An arginine on a strand of the target, an N-acetyltransferase domain-containing protein from Actinomycetes, lay between the heavy-chain and light-chain loops of the starting antibody Fv. The effects described here were judged at the interfaces of computer-predicted structures, and neither structures nor outcomes were measured. Numbering runs sequentially along each chain.

Target: MADVTVQDDPAQSRYDALLGGGLAGFAAYRLQPDAVVFTHTEVDPAFEGQGIGGALARGALDDVRARGLAVVPLCPFIRAWIERHPDYADLVRS

Starting design: VH: QVQLVQSGSELKKPGASVRISCKASGYTFTDFAMNWVRQAPGQGLEWMGWISTLSGKPTYAQAFTGRFVFSLDTSVNTAYLQINSLEAGDTAVYYCARDPYGGGEAGFYWGQGTLVTVSS VL: QSALTQPPSASGSPGQSVTISCTGTSSDVLKYDLLSWYQQHPGSAPKLIIYEVSKRASGVPDRFSGSKSGNTASLTVSGLQAEDEADYYCSSYTDDATYVFGGGTKLTVL

Heavy-chain W50N in CDR-H2, with light-chain T94D in CDR-L3, ranked far lower than the start. The tryptophan had packed against target H40, whereas the small, polar asparagine kept no steady contact. Light-chain position 94 made none in either form. Backbone hydrogen bonds to target R30 and L74 also disappeared. Losing the large ring was a plausible cause, though it was not tested separately.

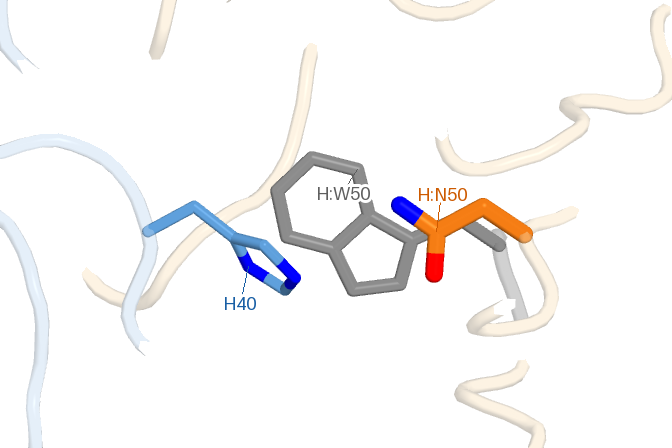
Heavy-chain W50N beside target H40, with the old side chain gray, the new one orange and the target's residues blue. Throughout, dashed lines are the polar contacts of just the one model drawn; only those that persist from model to model count as bonds in the text.

Predicted affinity rose with heavy-chain S52L and L54M, both in CDR-H2. Leucine gave up serine's hydrogen bond to target E42 but packed against E42 and H40. The longer, flexible methionine kept the contacts with target F26, E42, V43 and D44 and reached L23. The backbone at heavy-chain positions 53 to 55 now hydrogen-bonded to E42, suggesting a closer fit of the whole loop. The pair was carried forward as the best design so far.

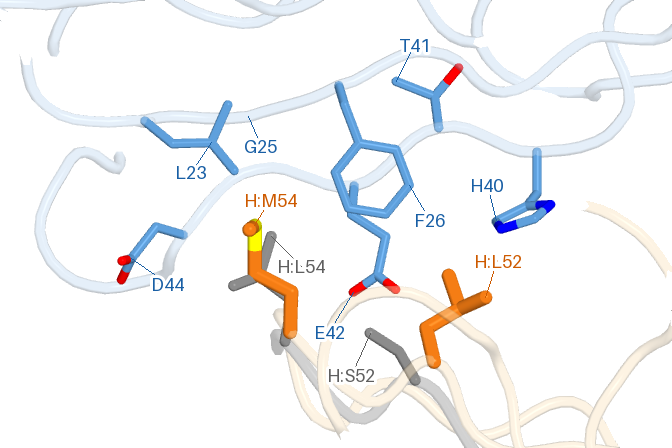
Heavy-chain S52L and L54M near target L23, F26, H40 and E42.

Heavy-chain G102A in CDR-H3, with light-chain D96L in CDR-L3, ranked about level with the best design so far. Alanine lost glycine's backbone hydrogen bond to target R30 and only grazed Q12 and S13, while heavy-chain G103 lost its backbone bond to Q12. Leucine dropped the aspartate's faint contact with target R79. The contacts did not explain why these losses cost nothing.

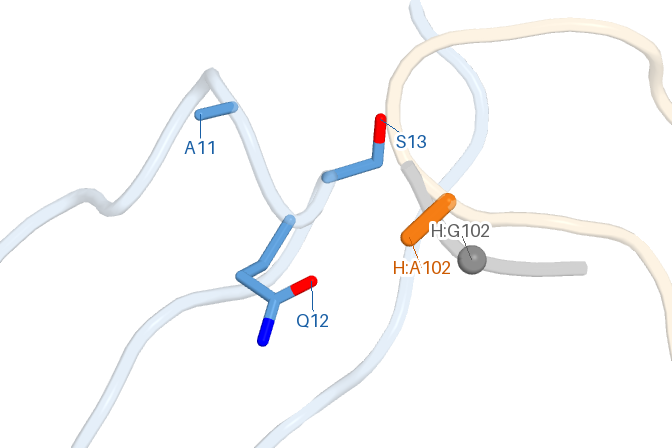
Heavy-chain G102A near target A11, Q12 and S13.

Light-chain D96T alone left predicted affinity essentially unchanged. The aspartate had formed a salt bridge with target R79 at the start, but by now only brushed it, so threonine's lack of contact probably sacrificed little.

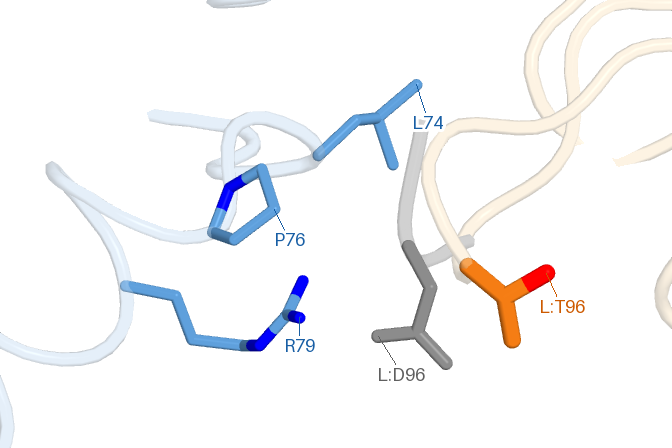
Light-chain D96T near target L74, P76 and R79.

The predicted effect of heavy-chain S55L, in CDR-H2, was negative. The backbone bond to target E42 survived, but leucine could not replace the hydrogen bond from serine's hydroxyl, and heavy-chain Y101 slipped off target T39. A small polar side chain seemed better suited to lying beside the glutamate.

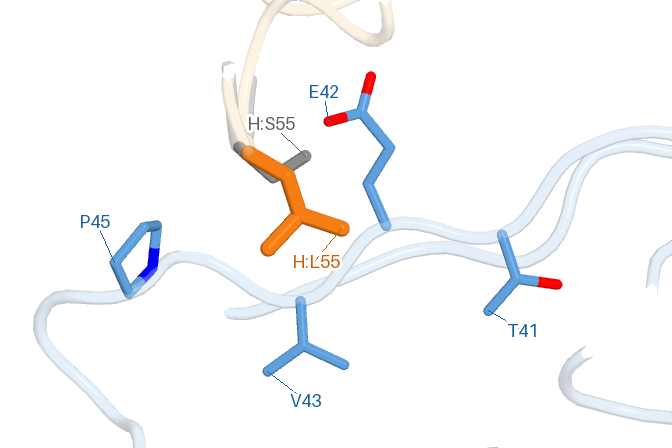
Heavy-chain S55L near target E42, V43 and P45.

Heavy-chain M54N, with heavy-chain G104I in CDR-H3, ranked far worse. Methionine had covered the patch around target L23 and F26, and glycine had lightly touched R30. The variant could not be placed reliably on the target. Either a polar amide on a largely hydrophobic patch or a branched side chain in a glycine-rich loop could have been responsible.

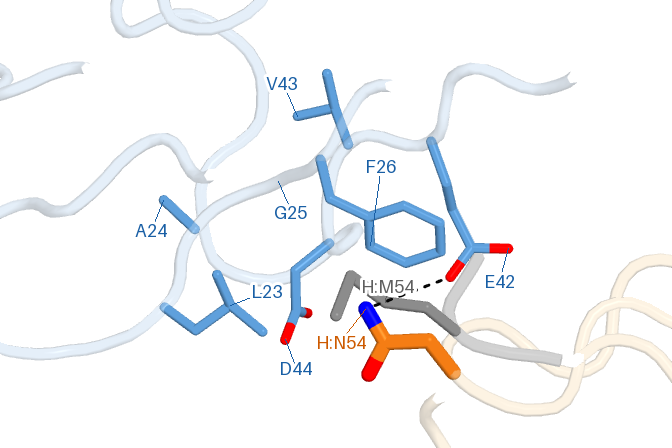
Heavy-chain M54N near target L23, F26, E42 and V43.

Light-chain L34T, in CDR-L1, was predicted to destabilize the complex greatly. Leucine had packed against target R30, and the shorter threonine held no steady contact. Heavy-chain D99 gained a hydrogen bond to target H40, but heavy-chain G103 lost its bond to Q12. Arginine has a long hydrocarbon stem, and the leucine probably supported it.

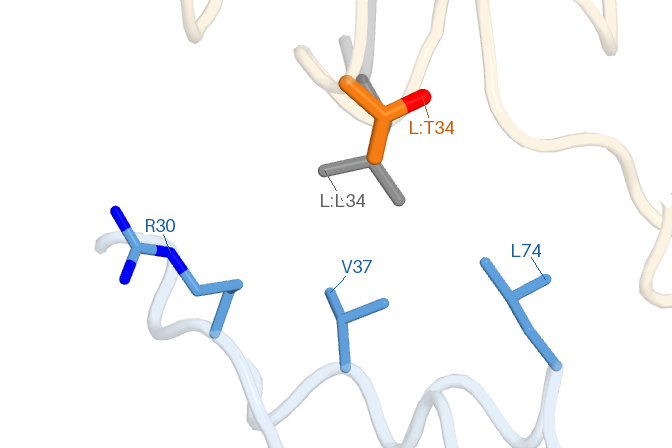
Light-chain L34T near target R30, V37 and L74.

Predicted affinity fell sharply with heavy-chain S55Y and G102S. Tyrosine spread over target E42 through P45 but lost serine's hydrogen bonding to E42. The new serine at heavy-chain position 102 lost the backbone bond to target R30, and contacts with Q12 and P76 went too. Added packing did not compensate, consistent with bulk being unwelcome at heavy-chain position 55.

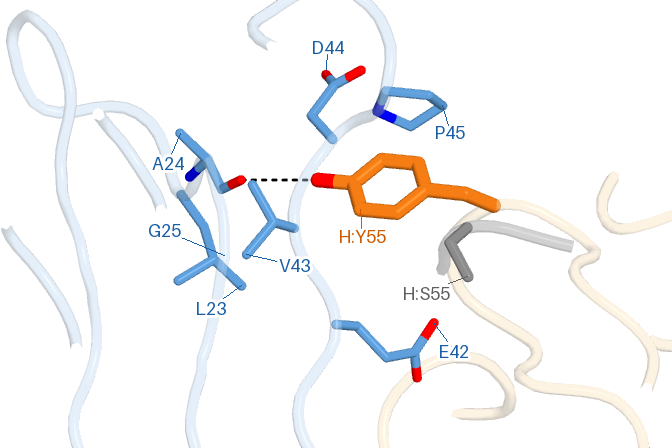
Heavy-chain S55Y near target E42, V43, D44 and P45.

A variant with heavy-chain G103A in CDR-H3 and light-chain Y32S in CDR-L1 ranked much lower. Glycine had bonded backbone to backbone with target Q12, while tyrosine had packed on V72 and L74 and bonded through its backbone to Q32. No dependable binding geometry emerged, so the added methyl group and the lost ring could not be weighed separately.

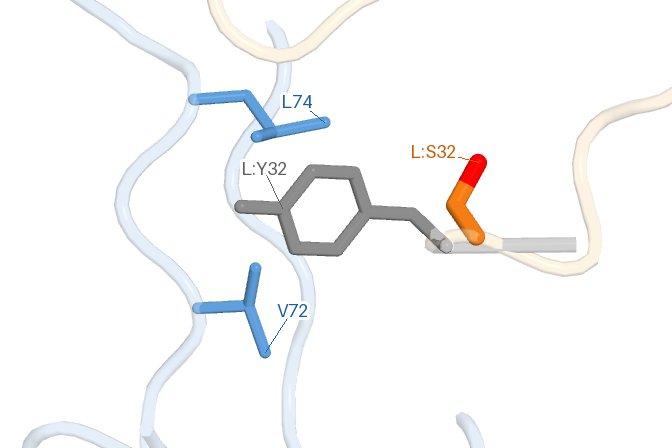
Light-chain Y32S near target V72 and L74, with the variant laid onto the earlier design's pose.

Heavy-chain Y101F and G102L, neighbors in CDR-H3, had a roughly neutral predicted effect. Tyrosine had packed on target R30 and T39, and glycine's backbone had bonded to R30. Neither replacement held a steady contact, and the backbone bond to target Q12 vanished. The contacts left the unchanged ranking unexplained.

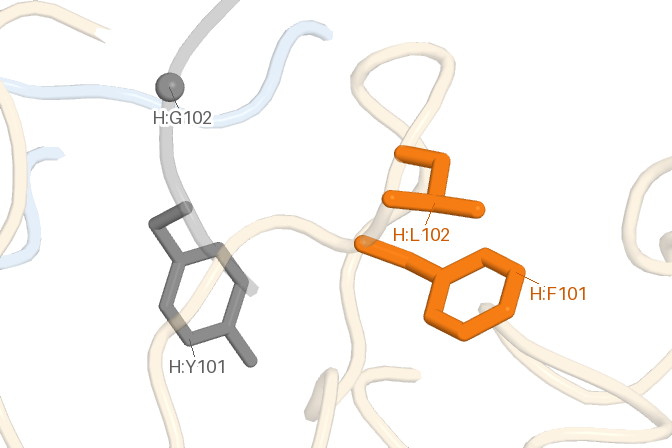
Heavy-chain Y101F and G102L, with the old binder laid onto the new pose and no target residue close enough to draw.

On its own, heavy-chain Y101F ranked higher. Phenylalanine kept the packing on target R30 and T39, although heavy-chain T53 lost its backbone bond to E42. No new contact accounted for the gain, but the tyrosine hydroxyl had shown no hydrogen bond to the target, and removing it may have avoided burying an unpaired polar group. This substitution joined S52L and L54M in the best design so far.

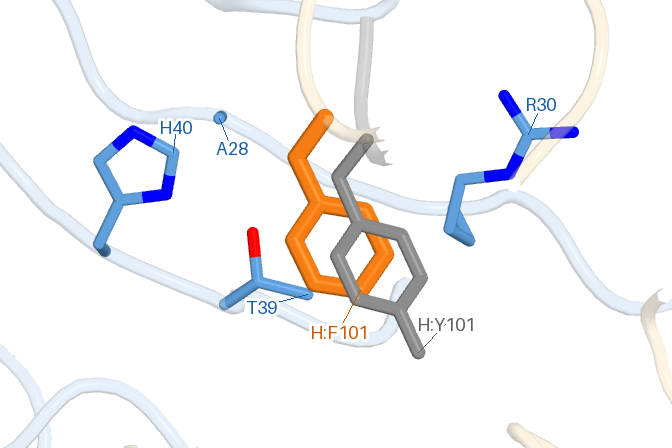
Heavy-chain Y101F near target A28, R30, T39 and H40.

Heavy-chain F101I lowered predicted affinity. Isoleucine still packed on target R30 and T39 and also touched A28 and H40, yet wider contact did not mean a better fit. A flat aromatic ring may lie against the arginine better than a branched aliphatic group does.

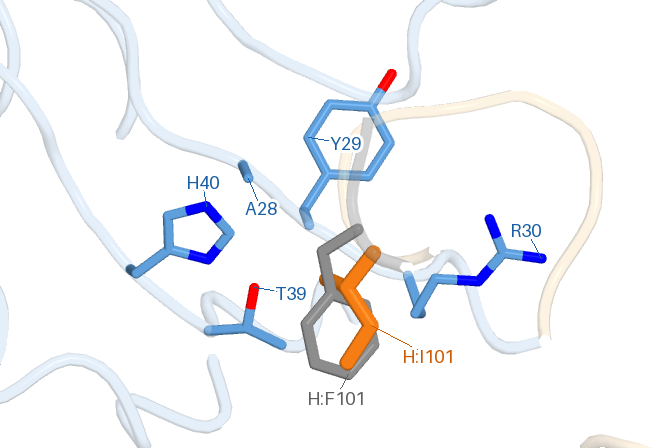
Heavy-chain F101I near target A28, R30, T39 and H40.

Light-chain Y93V, in CDR-L3, ranked worse than the best design so far. Tyrosine had hydrogen-bonded to the backbone of target T39 and packed on T39 and L74, whereas valine only skimmed L74. Light-chain A97 also shifted from target P76 to L74. This tyrosine's hydroxyl had a partner, and valine probably lacked both the reach and the polarity needed.

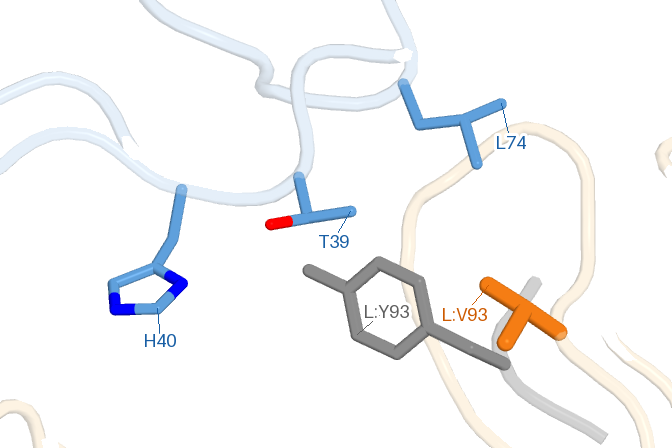
Light-chain Y93V near target T39, H40 and L74.

The ranking held about steady with heavy-chain M54F and light-chain K31G, the latter in CDR-L1. Phenylalanine retained methionine's contacts and added target A24, while glycine gave up the lysine's marginal contact with S94. The patch around target F26 appeared to accept another large hydrophobic residue, but the pair was not kept.

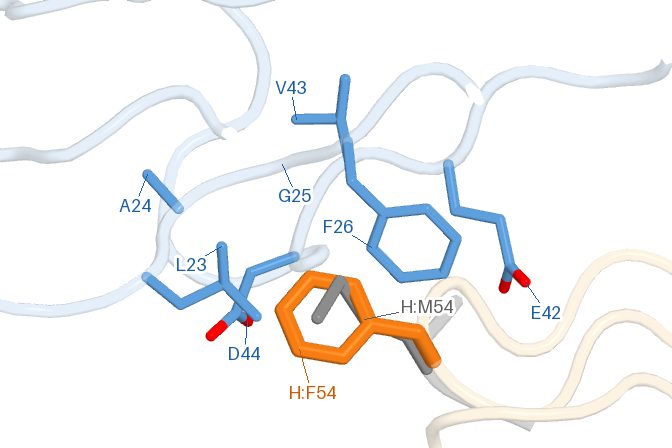
Heavy-chain M54F near target L23, A24, F26 and E42.

Heavy-chain T53L in CDR-H2, together with heavy-chain F101Q, had a strongly negative predicted effect. Position 53 just grazed target E42 before and after. Glutamine hydrogen-bonded to target T39 but lost the ring's packing on R30 and T39, and contacts with V43 and Q12 lapsed elsewhere. This fitted a preference for an aromatic ring, though T53L may have contributed.

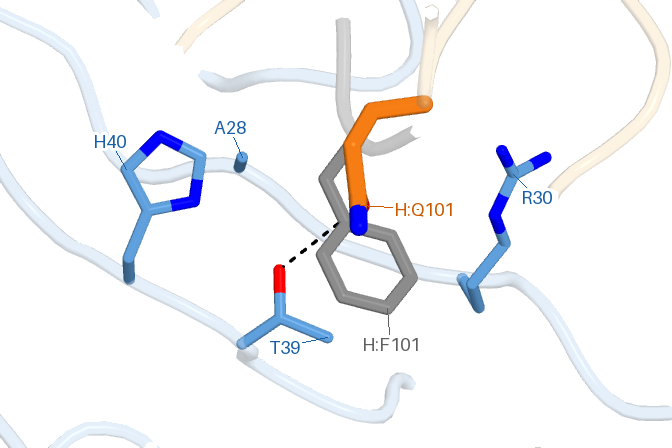
Heavy-chain F101Q near target A28, R30, T39 and H40.

Heavy-chain D31N in CDR-H1 and heavy-chain A106G in CDR-H3 were together predicted to destabilize the complex. Asparagine kept the hydrogen bond to target Q12, but the salt bridge with R14 became a neutral hydrogen bond. Glycine lost most of alanine's packing on target R30. Either loss could have mattered, and new backbone bonds to R30 and E42 did not offset them.

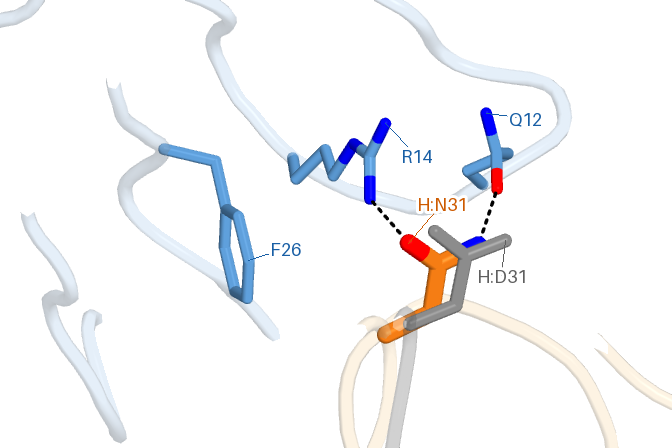
Heavy-chain D31N near target Q12, R14 and F26.

With light-chain L34G, predicted affinity dropped steeply. The substitution removed the side chain that had packed on target R30, and the complex could no longer be modelled with confidence. As with threonine, the result suggested that this position needed leucine's hydrophobic bulk.

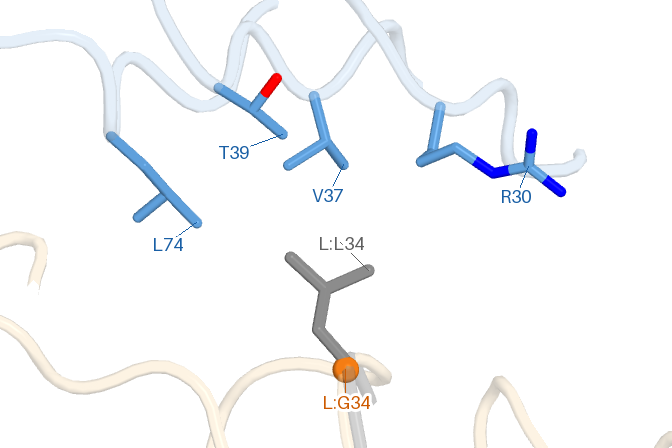
Light-chain L34G near target R30, V37, T39 and L74, with the variant laid onto the earlier design's pose.

Light-chain E52K, in CDR-L2, ranked far lower. Glutamate had formed a salt bridge with target R30, while lysine made no steady contact. Heavy-chain G104 and A106 also lost R30, and heavy-chain G103 lost Q12. Reversing the charge probably repelled the arginine and unsettled the loop around it.

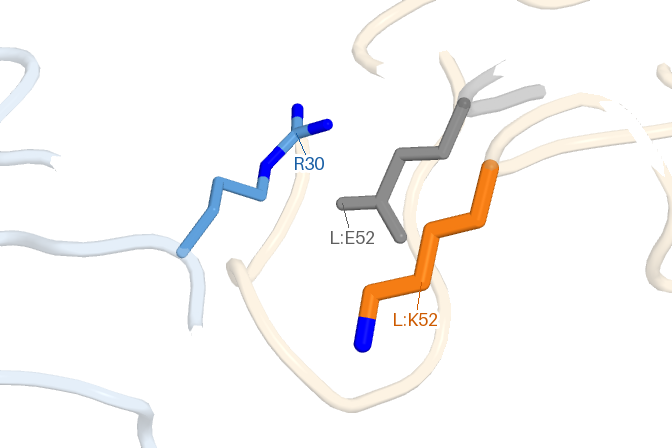
Light-chain E52K beside target R30.

The best design overall carried heavy-chain S52L, L54M and Y101F. It ranked far better than the start, and its interface was predicted with confidence.

Final design: VH: QVQLVQSGSELKKPGASVRISCKASGYTFTDFAMNWVRQAPGQGLEWMGWILTMSGKPTYAQAFTGRFVFSLDTSVNTAYLQINSLEAGDTAVYYCARDPFGGGEAGFYWGQGTLVTVSS VL: QSALTQPPSASGSPGQSVTISCTGTSSDVLKYDLLSWYQQHPGSAPKLIIYEVSKRASGVPDRFSGSKSGNTASLTVSGLQAEDEADYYCSSYTDDATYVFGGGTKLTVL

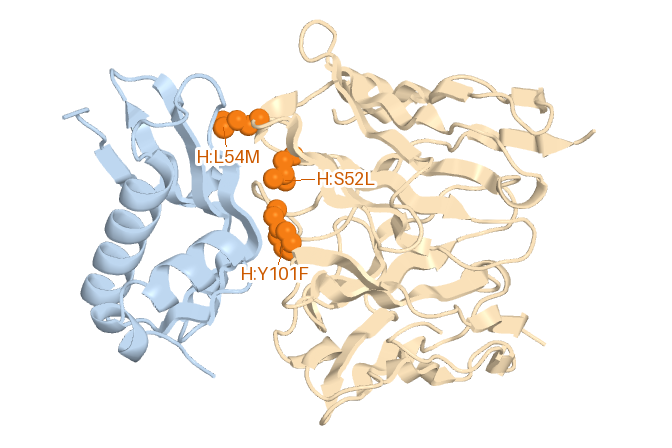
The whole final complex, with the target pale blue, the binder pale orange and the side chains that differ from the start as orange spheres.

Above all, the predictions favored enclosing target R30 with an acid at light-chain 52, a leucine at light-chain 34 and a phenylalanine at heavy-chain 101. They also favored light-chain Y93, whose ring and hydroxyl both engaged the target at T39. In CDR-H2, they favored heavy-chain L52 paired with a large hydrophobic residue at 54, covering target E42, F26 and L23, and a small polar serine at 55.

Support for heavy-chain W50 on target H40, heavy-chain D31 on R14, light-chain Y32 on V72 and L74, and the small CDR-H3 residues at 103, 104 and 106 came only from paired substitutions. Light-chain 96 appeared tolerant. The changes to avoid, by these predictions, were a positive charge facing target R30, smaller side chains at light-chain 34 or 93, bulk at heavy-chain 55 and loss of the ring at heavy-chain 101.